# Reshaping a minibinder against adenylate cyclase 1

The surface that this binder covered on adenylate cyclase 1 from Candidatus Accumulibacter was mostly helical, running from a nonpolar patch of alanine, leucine and methionine to a more polar stretch, with strands and loops alongside. The binder, 89 residues long, met it chiefly with three strands and their neighboring loops.

Target sequence: MSRDPERYDMRGRNAELTVLFADIRGFTTIAEQMPAAELAAMMNDYLSAMTDVIRLHRGTLDKYVGDAIVAFWGAPVADPLHARHAVAAALAMQAALPALNQRLAVRGWPPLRIGIGINSGIMVVGDMGSRHRRAYTVLGDAVNLAARLQGLSTHYDAGVIVGEATRQELGDWAGTGRLAMPRT

Starting binder: MKKYTEEEKKEFKKRFKKGIKLLEKLVKINPEYEEELEELKKGKYIDGELAPNESIDGYILFFFRYDENGRLIGFRMIQISKEFYEKIK

Predicted complex (target, then binder):
């Protein structure tokens, strides 16, 4: 783990949130085929398109990790529908790819596919870090599960995988038929 | 790196050094980047690029690693807010 919760100033609070990880499928293969400057430009376009969708759906961008996007719902402003908004954002991110890929094709760049993992649970959220260095972010086991679910997206042949806690938060909304869940 | 000229490799190194210096300044005001800086220095990253990004109102700083044949085998992105960039540029 690159972070150690015991090293953080715990000015954060416990909150029920939903977290999302998104990552490009087959990124290494794509990256090997492109000059670095073009890869940077393509990634910049991709990240902008995805971040705009996240924000349109009331999400908070946490950070980029490698080629992964991390975002959460339900803070800093409380959101009783944090799970629904996160899943709607994920579906909208997938729906935005065809238009992005058409623009990439004009530049001679390969199409992108992504996998998305979503999980909900009690997390620590807020400005955290040493007393001199703080960042607004989320920590907890539920965050780590979302990252693992994102990694399983190819295995389930699904663009969006949600955790059991997220499914429970969605209730009847989860019956849309476009989501995948690992079995418990 | 077989597919790159000596002039291109020299430019890679120049961009990498500029990117590392920028990240060193950023770490002084945001500890989130400290581990990233250490991993970049330990890795065999040799190129960089800074690109503006309007969606985040800031910049994305890229770092690249190549194998001996010039294939890209490593890639890192660091987002930098406009506010932080103005403090450290």
């Amino acid at each position: 783990m690159s972070r150690d919760p015991e090293r953080y100033d715990m000015r954060g609070r416990n909150a029920e949130l939903t977290v999302l990880f998104a990552d490009i499928r087959g990124f290494t293969t794509i990256a090997e085929q492109m000059p670095a400057a073009e890869l940077a430009a393509m990634m910049n376009d991709y990240l902008s398109a995805m971040t705009d969708v996240i924000r349109l759906h009331r999400g908070t961008l946490d950070k980029y990790v490698g080629d992964a996007i991390v975002a959460f719902w339900g803070a800093p402003v409380a959101d009783p529908l944090h799970a629904r908004h996160a899943v709607a954002a994920a579906l909208a991110m997938q729906a935005a790819l065809p238009a992005l890929n058409q623009r990439l094709a004009v530049r001679g760049w390969p199409p992108l596919r992504i996998g998305i993992g979503i999980n909900s649970g009690i997390m620590v959220v807020g400005d955290m870090g040493s007393r001199h260095r703080r960042a607004y972010t989320v920590l907890g086991d539920a965050v780590n599960l979302a990252a693992r679910l994102q990694g399983l997206s190819t295995h389930y042949d699904a663009g969006v995988i949600v955790g059991e806690a997220t499914r429970q938060e969605l209730g009847d909304w989860a019956g849309t038929g476009r989501l995948a869940m690992p079995r418990t | 790196m077989k597919k790159y000229t000596e002039e291109e490799k020299k430019e890679f190194k120049k961009r990498f050094k500029k990117g590392i210096k920028l990240l060193e300044k950023l770490v002084k005001i945001n500890p989130e980047y400290e581990e990233e800086l250490e991993e970049l220095k330990k890795g065999k990253y040799i190129d960089g690029e800074l690109a503006p990004n309007e969606s985040i109102d800031g910049y994305i700083l890229f770092f690249f690693r190549y194998d001996e044949n010039g294939r890209l085998i490593g890639f890192r992105m660091i987002q930098i807010s406009k506010e932080f960039y103005e403090k450290i540029k």

All structures and binding outcomes here were computed, and none was tested by experiment. Each candidate made one change to the parent, meaning the best design up to that point.

## 1. A51→D

In the binder's first strand, A51 only grazed target N44. A51→D was expected to weaken binding, and the parent was retained. The candidate could not be placed on the target with confidence, so there were no new contacts to read. A carboxylate may have been costly to shield from water so close to the target helix.

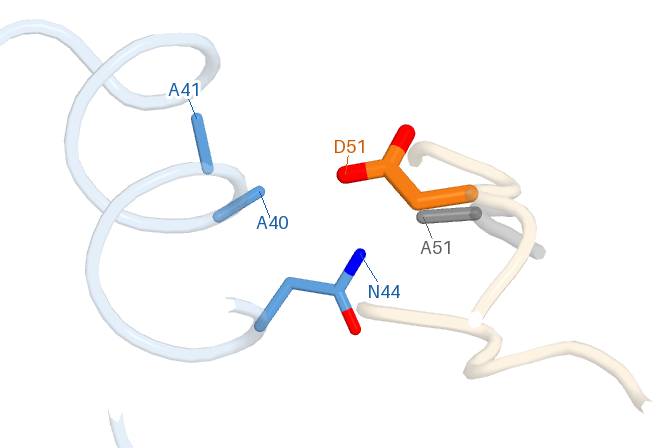
A51→D near target A40, A41 and N44, with the old side chain gray, the new one orange and target residues blue. These views use one predicted model apiece and draw its polar contacts as dashes; the discussion ignores those that don't recur across predictions.

## 2. A51→L

The same alanine, with its marginal contact to target N44, became leucine. The predicted effect on binding was favorable, and this candidate became the parent. L51 lay against target A40 and N44, suggesting that a longer nonpolar side chain filled space that the methyl group had left open.

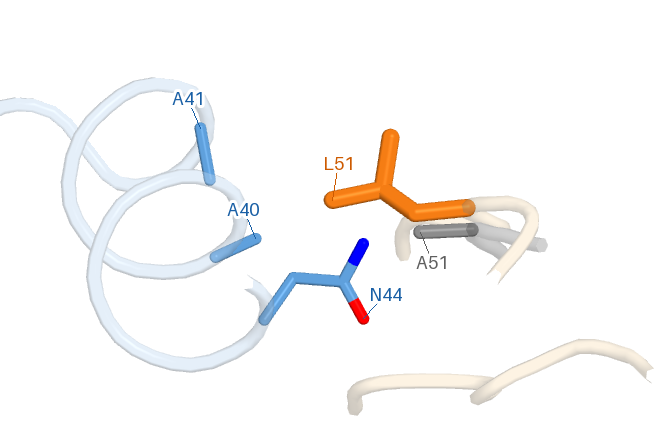
A51→L beside target A40, A41 and N44.

## 3. E49→S

Also in the first strand, binder E49 rested against target A40. Modelled binding after E49→S was on par with that of the parent, and the change was not kept. Serine hardly reached A40, so the glutamate's contact and charge probably contributed little on balance.

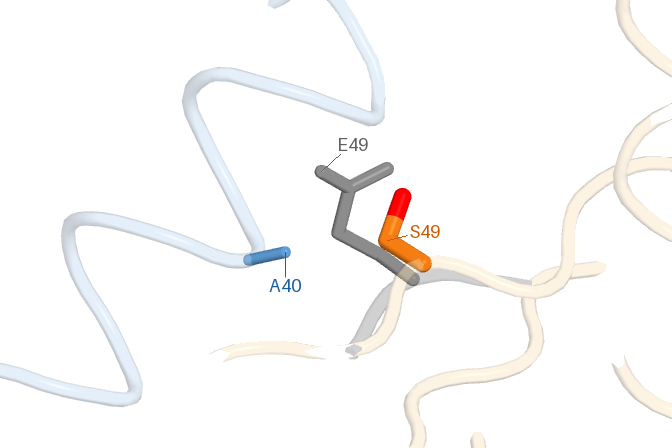
E49→S beside target A40.

## 4. S55→F

The binder's loop residue S55 touched target S48 and T51 and hydrogen-bonded to D52 and the S48 backbone, while its own backbone bonded to target R55. Relative to the parent, S55→F greatly weakened the predicted association. The ring contacted target S48, T51 and D52, but the position's hydrogen bonds vanished, and binder N53 lost part of its hold on target N44. Added packing, here and elsewhere, apparently could not replace that polar network.

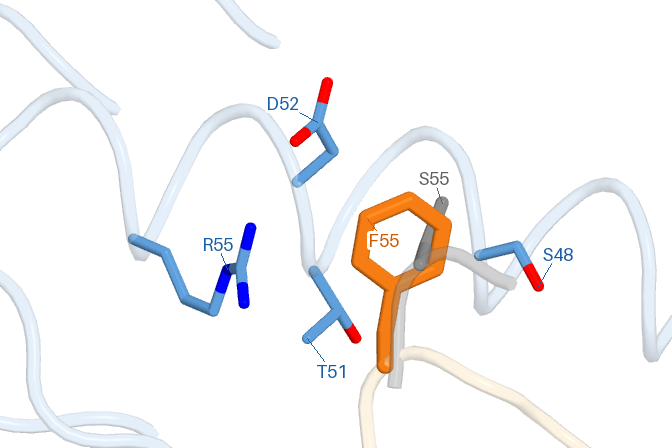
S55→F with target S48, T51, D52 and R55.

## 5. R71→P

R71, in the loop before the binder's third strand, leaned on target E32. For the binder carrying R71→P, the computed association was disfavored relative to the parent. Proline scarcely met that glutamate, and binder N53 lost its bond to the target N44 backbone, although binder I56 gained contact with target Y64. Either lost packing or proline's constraint on the loop could have been responsible.

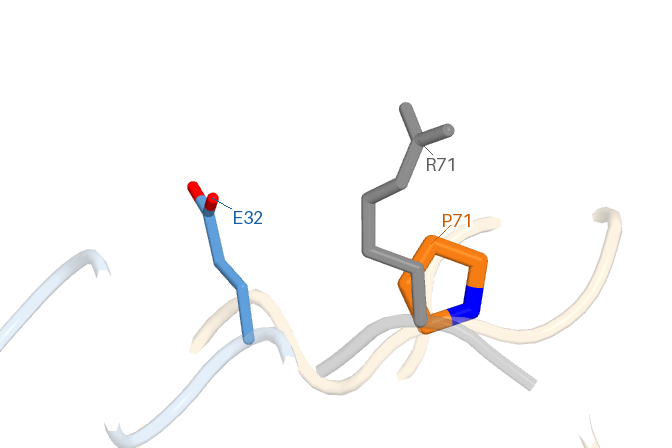
R71→P near target E32, with the old binder superimposed on the new pose.

## 6. N53→T

In the first strand, binder N53 sat against target N44 and hydrogen-bonded to its side chain, its backbone and target S48. N53→T was expected to weaken binding severely. No reliable bound arrangement emerged. Threonine is polar, but its short, branched side chain probably could not reproduce the amide's bonding geometry.

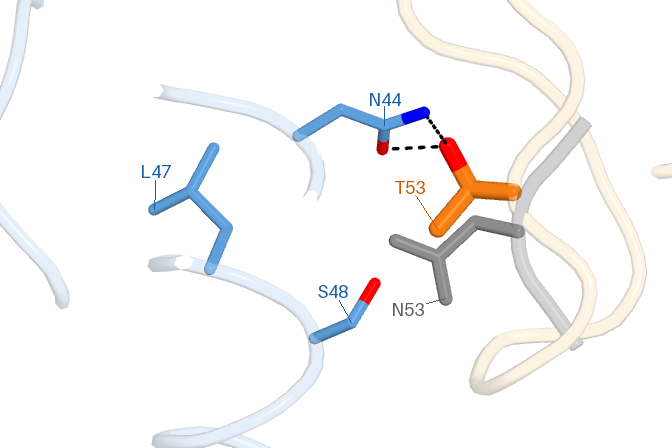
N53→T with target N44, L47 and S48.

## 7. N53→Q

This change lengthened the side chain bridging target N44 and S48 by one methylene, preserving the amide. Its effect on predicted binding was strongly detrimental. Q53 still touched both residues but hydrogen-bonded to neither, and packing shifted across the binder's strands. The site seemed to require an amide at just the reach of asparagine.

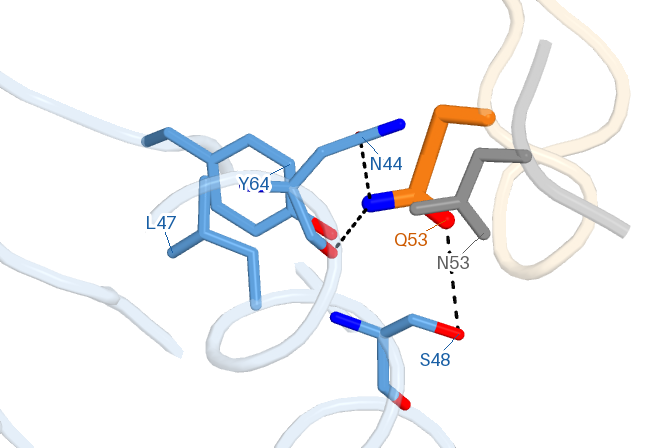
N53→Q with target N44, L47, S48 and Y64.

## 8. M77→L

From the binder's third strand, M77 contacted target M43, L47, Y64 and D67. Computed binding after M77→L was better than the parent's, and the change was carried forward with L51.

Leucine retained only the Y64 contact. Elsewhere, binder P31, E32 and I56 gained contacts with target H132, R133 and Y64, respectively, while binder N53 lost its bond to the target N44 backbone and binder I60 left target L47. The local contacts did not explain the gain, though the more compact side chain may have let the whole binder settle differently.

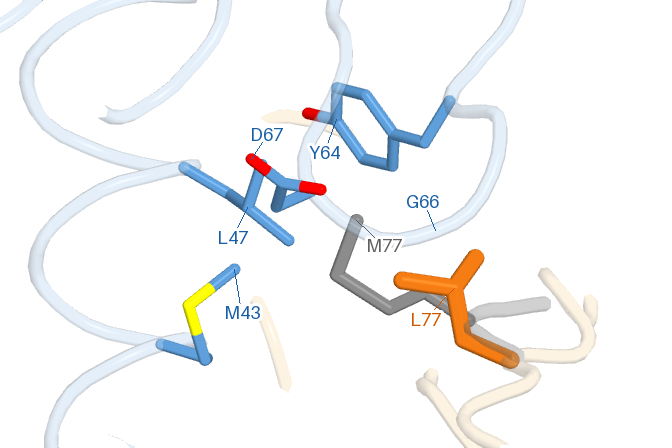
M77→L among target M43, L47, Y64, G66 and D67.

## 9. S55→T

Binder S55 still touched target T51 and bonded to D52, R55 and the S48 backbone. Relative to the parent, S55→T weakened the modelled association. Threonine preserved most of these interactions, but its bond to S48 no longer went to the backbone. The added methyl may have redirected the hydroxyl, a milder disturbance than replacing it with an aromatic ring.

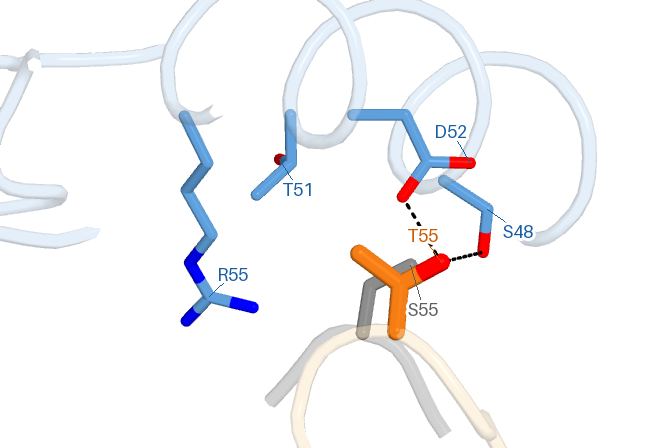
S55→T with target S48, T51, D52 and R55.

## 10. E34→I

E34, in the binder's second helix, had no persistent contact with the target. With E34→I, association was predicted to be less favorable than for the parent. Isoleucine found no steady partner either, so the contacts left this result unexplained.

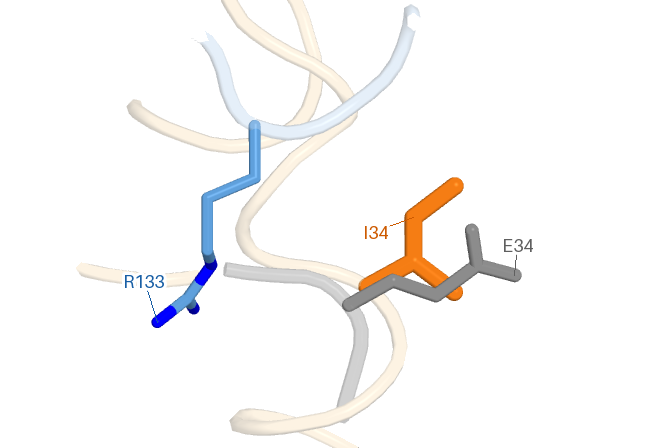
E34→I with target R133.

## 11. I56→M

The binder's loop residue I56 lay against target Y64. I56→M was expected to weaken binding substantially. Methionine kept that contact and extended to target T51 and L61, and binder N53 and F62 gained interactions too. However, binder I60 lost contact with Y64, and binder Q79 lost its bond to the Y64 backbone. The longer side chain may have gained its reach at the expense of a more valuable arrangement around the tyrosine.

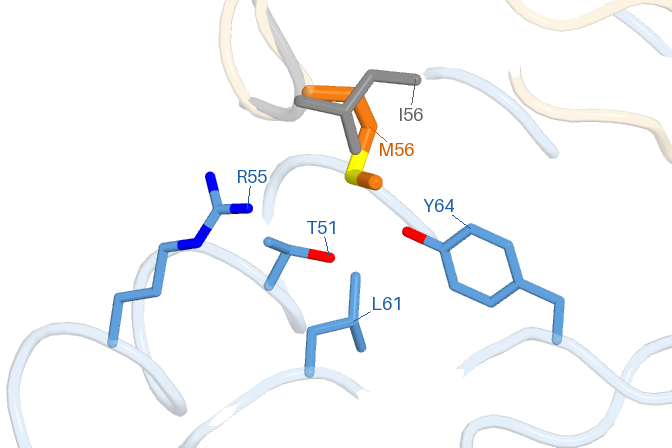
I56→M with target T51, R55, L61 and Y64.

## 12. Q79→S

In the third strand, binder Q79 rested on target Y64 and hydrogen-bonded to its backbone. The computed effect of Q79→S on binding was highly detrimental. Serine still touched the tyrosine but made no hydrogen bond, presumably because it was too short. As with I56→M, a large setback accompanied the loss of this bond.

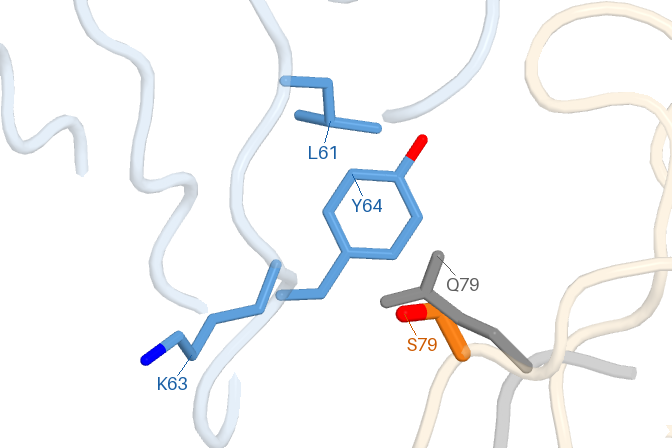
Q79→S beside target L61, K63 and Y64.

## 13. L72→I

In the parent, the binder's loop residue L72 contacted target A31. Predicted binding after L72→I was better than the parent's, so I72 joined L51 and L77. Isoleucine reached target A36 and L39 as well as A31, while binder F75 exchanged a contact with target D67 for one with L39. Branching nearer the backbone apparently suited this nonpolar patch without adding volume.

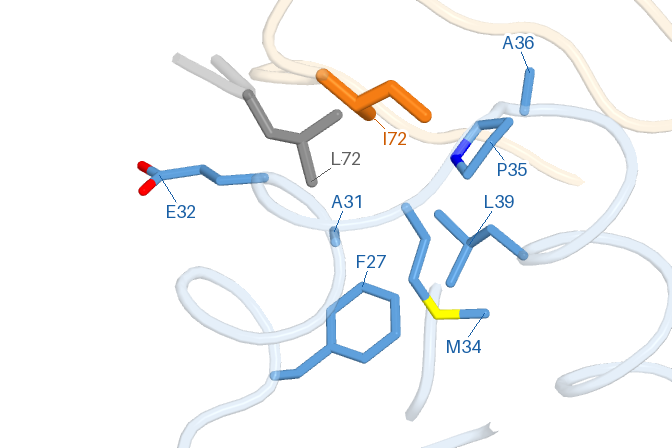
L72→I among target residues including F27, A31, A36 and L39.

## 14. F62→L

F62, in the binder's second strand, spanned target A40, M43 and N44. Relative to the parent, F62→L sharply weakened the computed association. Leucine held only A40. Binder I60 shifted from target Y64 to N44, and binder E32 and F75 lost target R133 and L39, respectively. The broad ring probably both covered the helix and helped seat the rest of the interface.

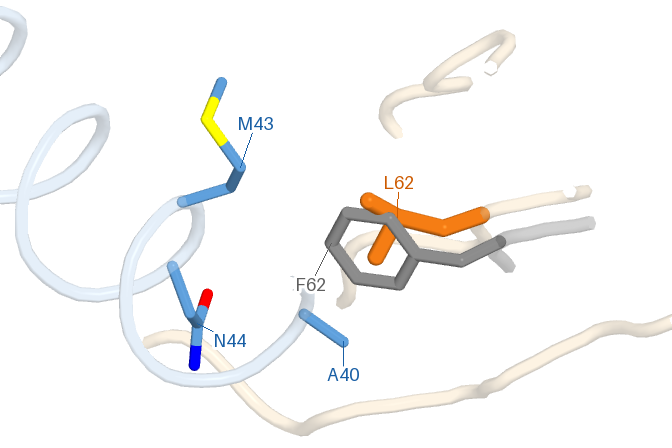
F62→L facing target A40, M43 and N44.

## 15. E34→Q

In this parent, the binder's helical E34 just brushed target H132. For the binder carrying E34→Q, modelled association was on par with the parent, which was retained. Glutamine made no lasting target contact. The negative charge seemed dispensable, and the contrast with isoleucine might have reflected the binder helix's own preference for a polar residue without β-branching.

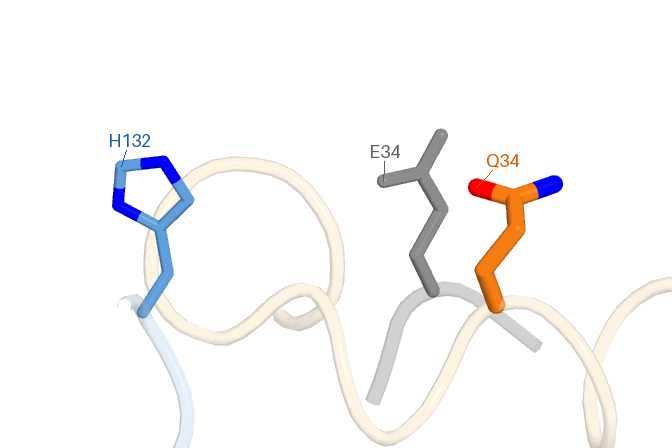
E34→Q near target H132.

## 16. N53→P

Binder N53 still lay against target N44 and hydrogen-bonded to N44 and S48. N53→P was expected to weaken binding greatly, and the candidate had no trustworthy placement on the target. Proline lacks both the side-chain amide and the backbone NH, so it may have disrupted the strand as well as the polar contacts.

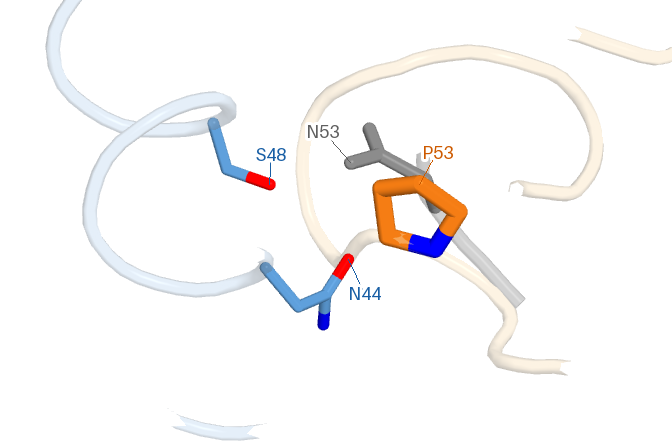
N53→P with target N44 and S48.

## What this target wants from a binder

The best design combined A51→L, M77→L and L72→I. It was predicted to bind far better than the starting binder, with a confidently modelled interface.

Final binder: MKKYTEEEKKEFKKRFKKGIKLLEKLVKINPEYEEELEELKKGKYIDGELLPNESIDGYILFFFRYDENGRIIGFRLIQISKEFYEKIK

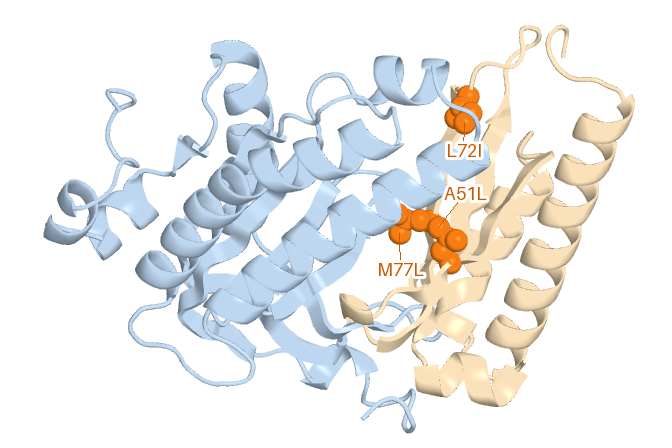
The final complex, with the target pale blue, the binder pale orange and side chains that differ from the start as orange spheres.

Over the target's nonpolar helical patch, the predictions favored closely fitted hydrophobic side chains: leucine at binder position 51, phenylalanine at 62 and isoleucine at 72. Binder F64 and F75 also covered this patch but were never varied. Along the polar stretch, they favored precisely placed hydrogen bonds, from binder N53 to target N44 and S48, and from binder S55 to target S48, D52 and R55. Around target Y64, they favored binder I56 and L77 for packing, with Q79 long enough to bond to the backbone.

The predictions tolerated serine at binder position 49 and glutamine at 34, but disfavored aspartate at 51, proline at 71 and isoleucine at 34. They weighed most heavily against every replacement tried for N53, an aromatic ring at 55, methionine at 56, and shorter side chains at 62 and 79. Overall, they favored refining nonpolar shape while preserving the side chains that made these hydrogen bonds, and extra contacts alone were a poor guide.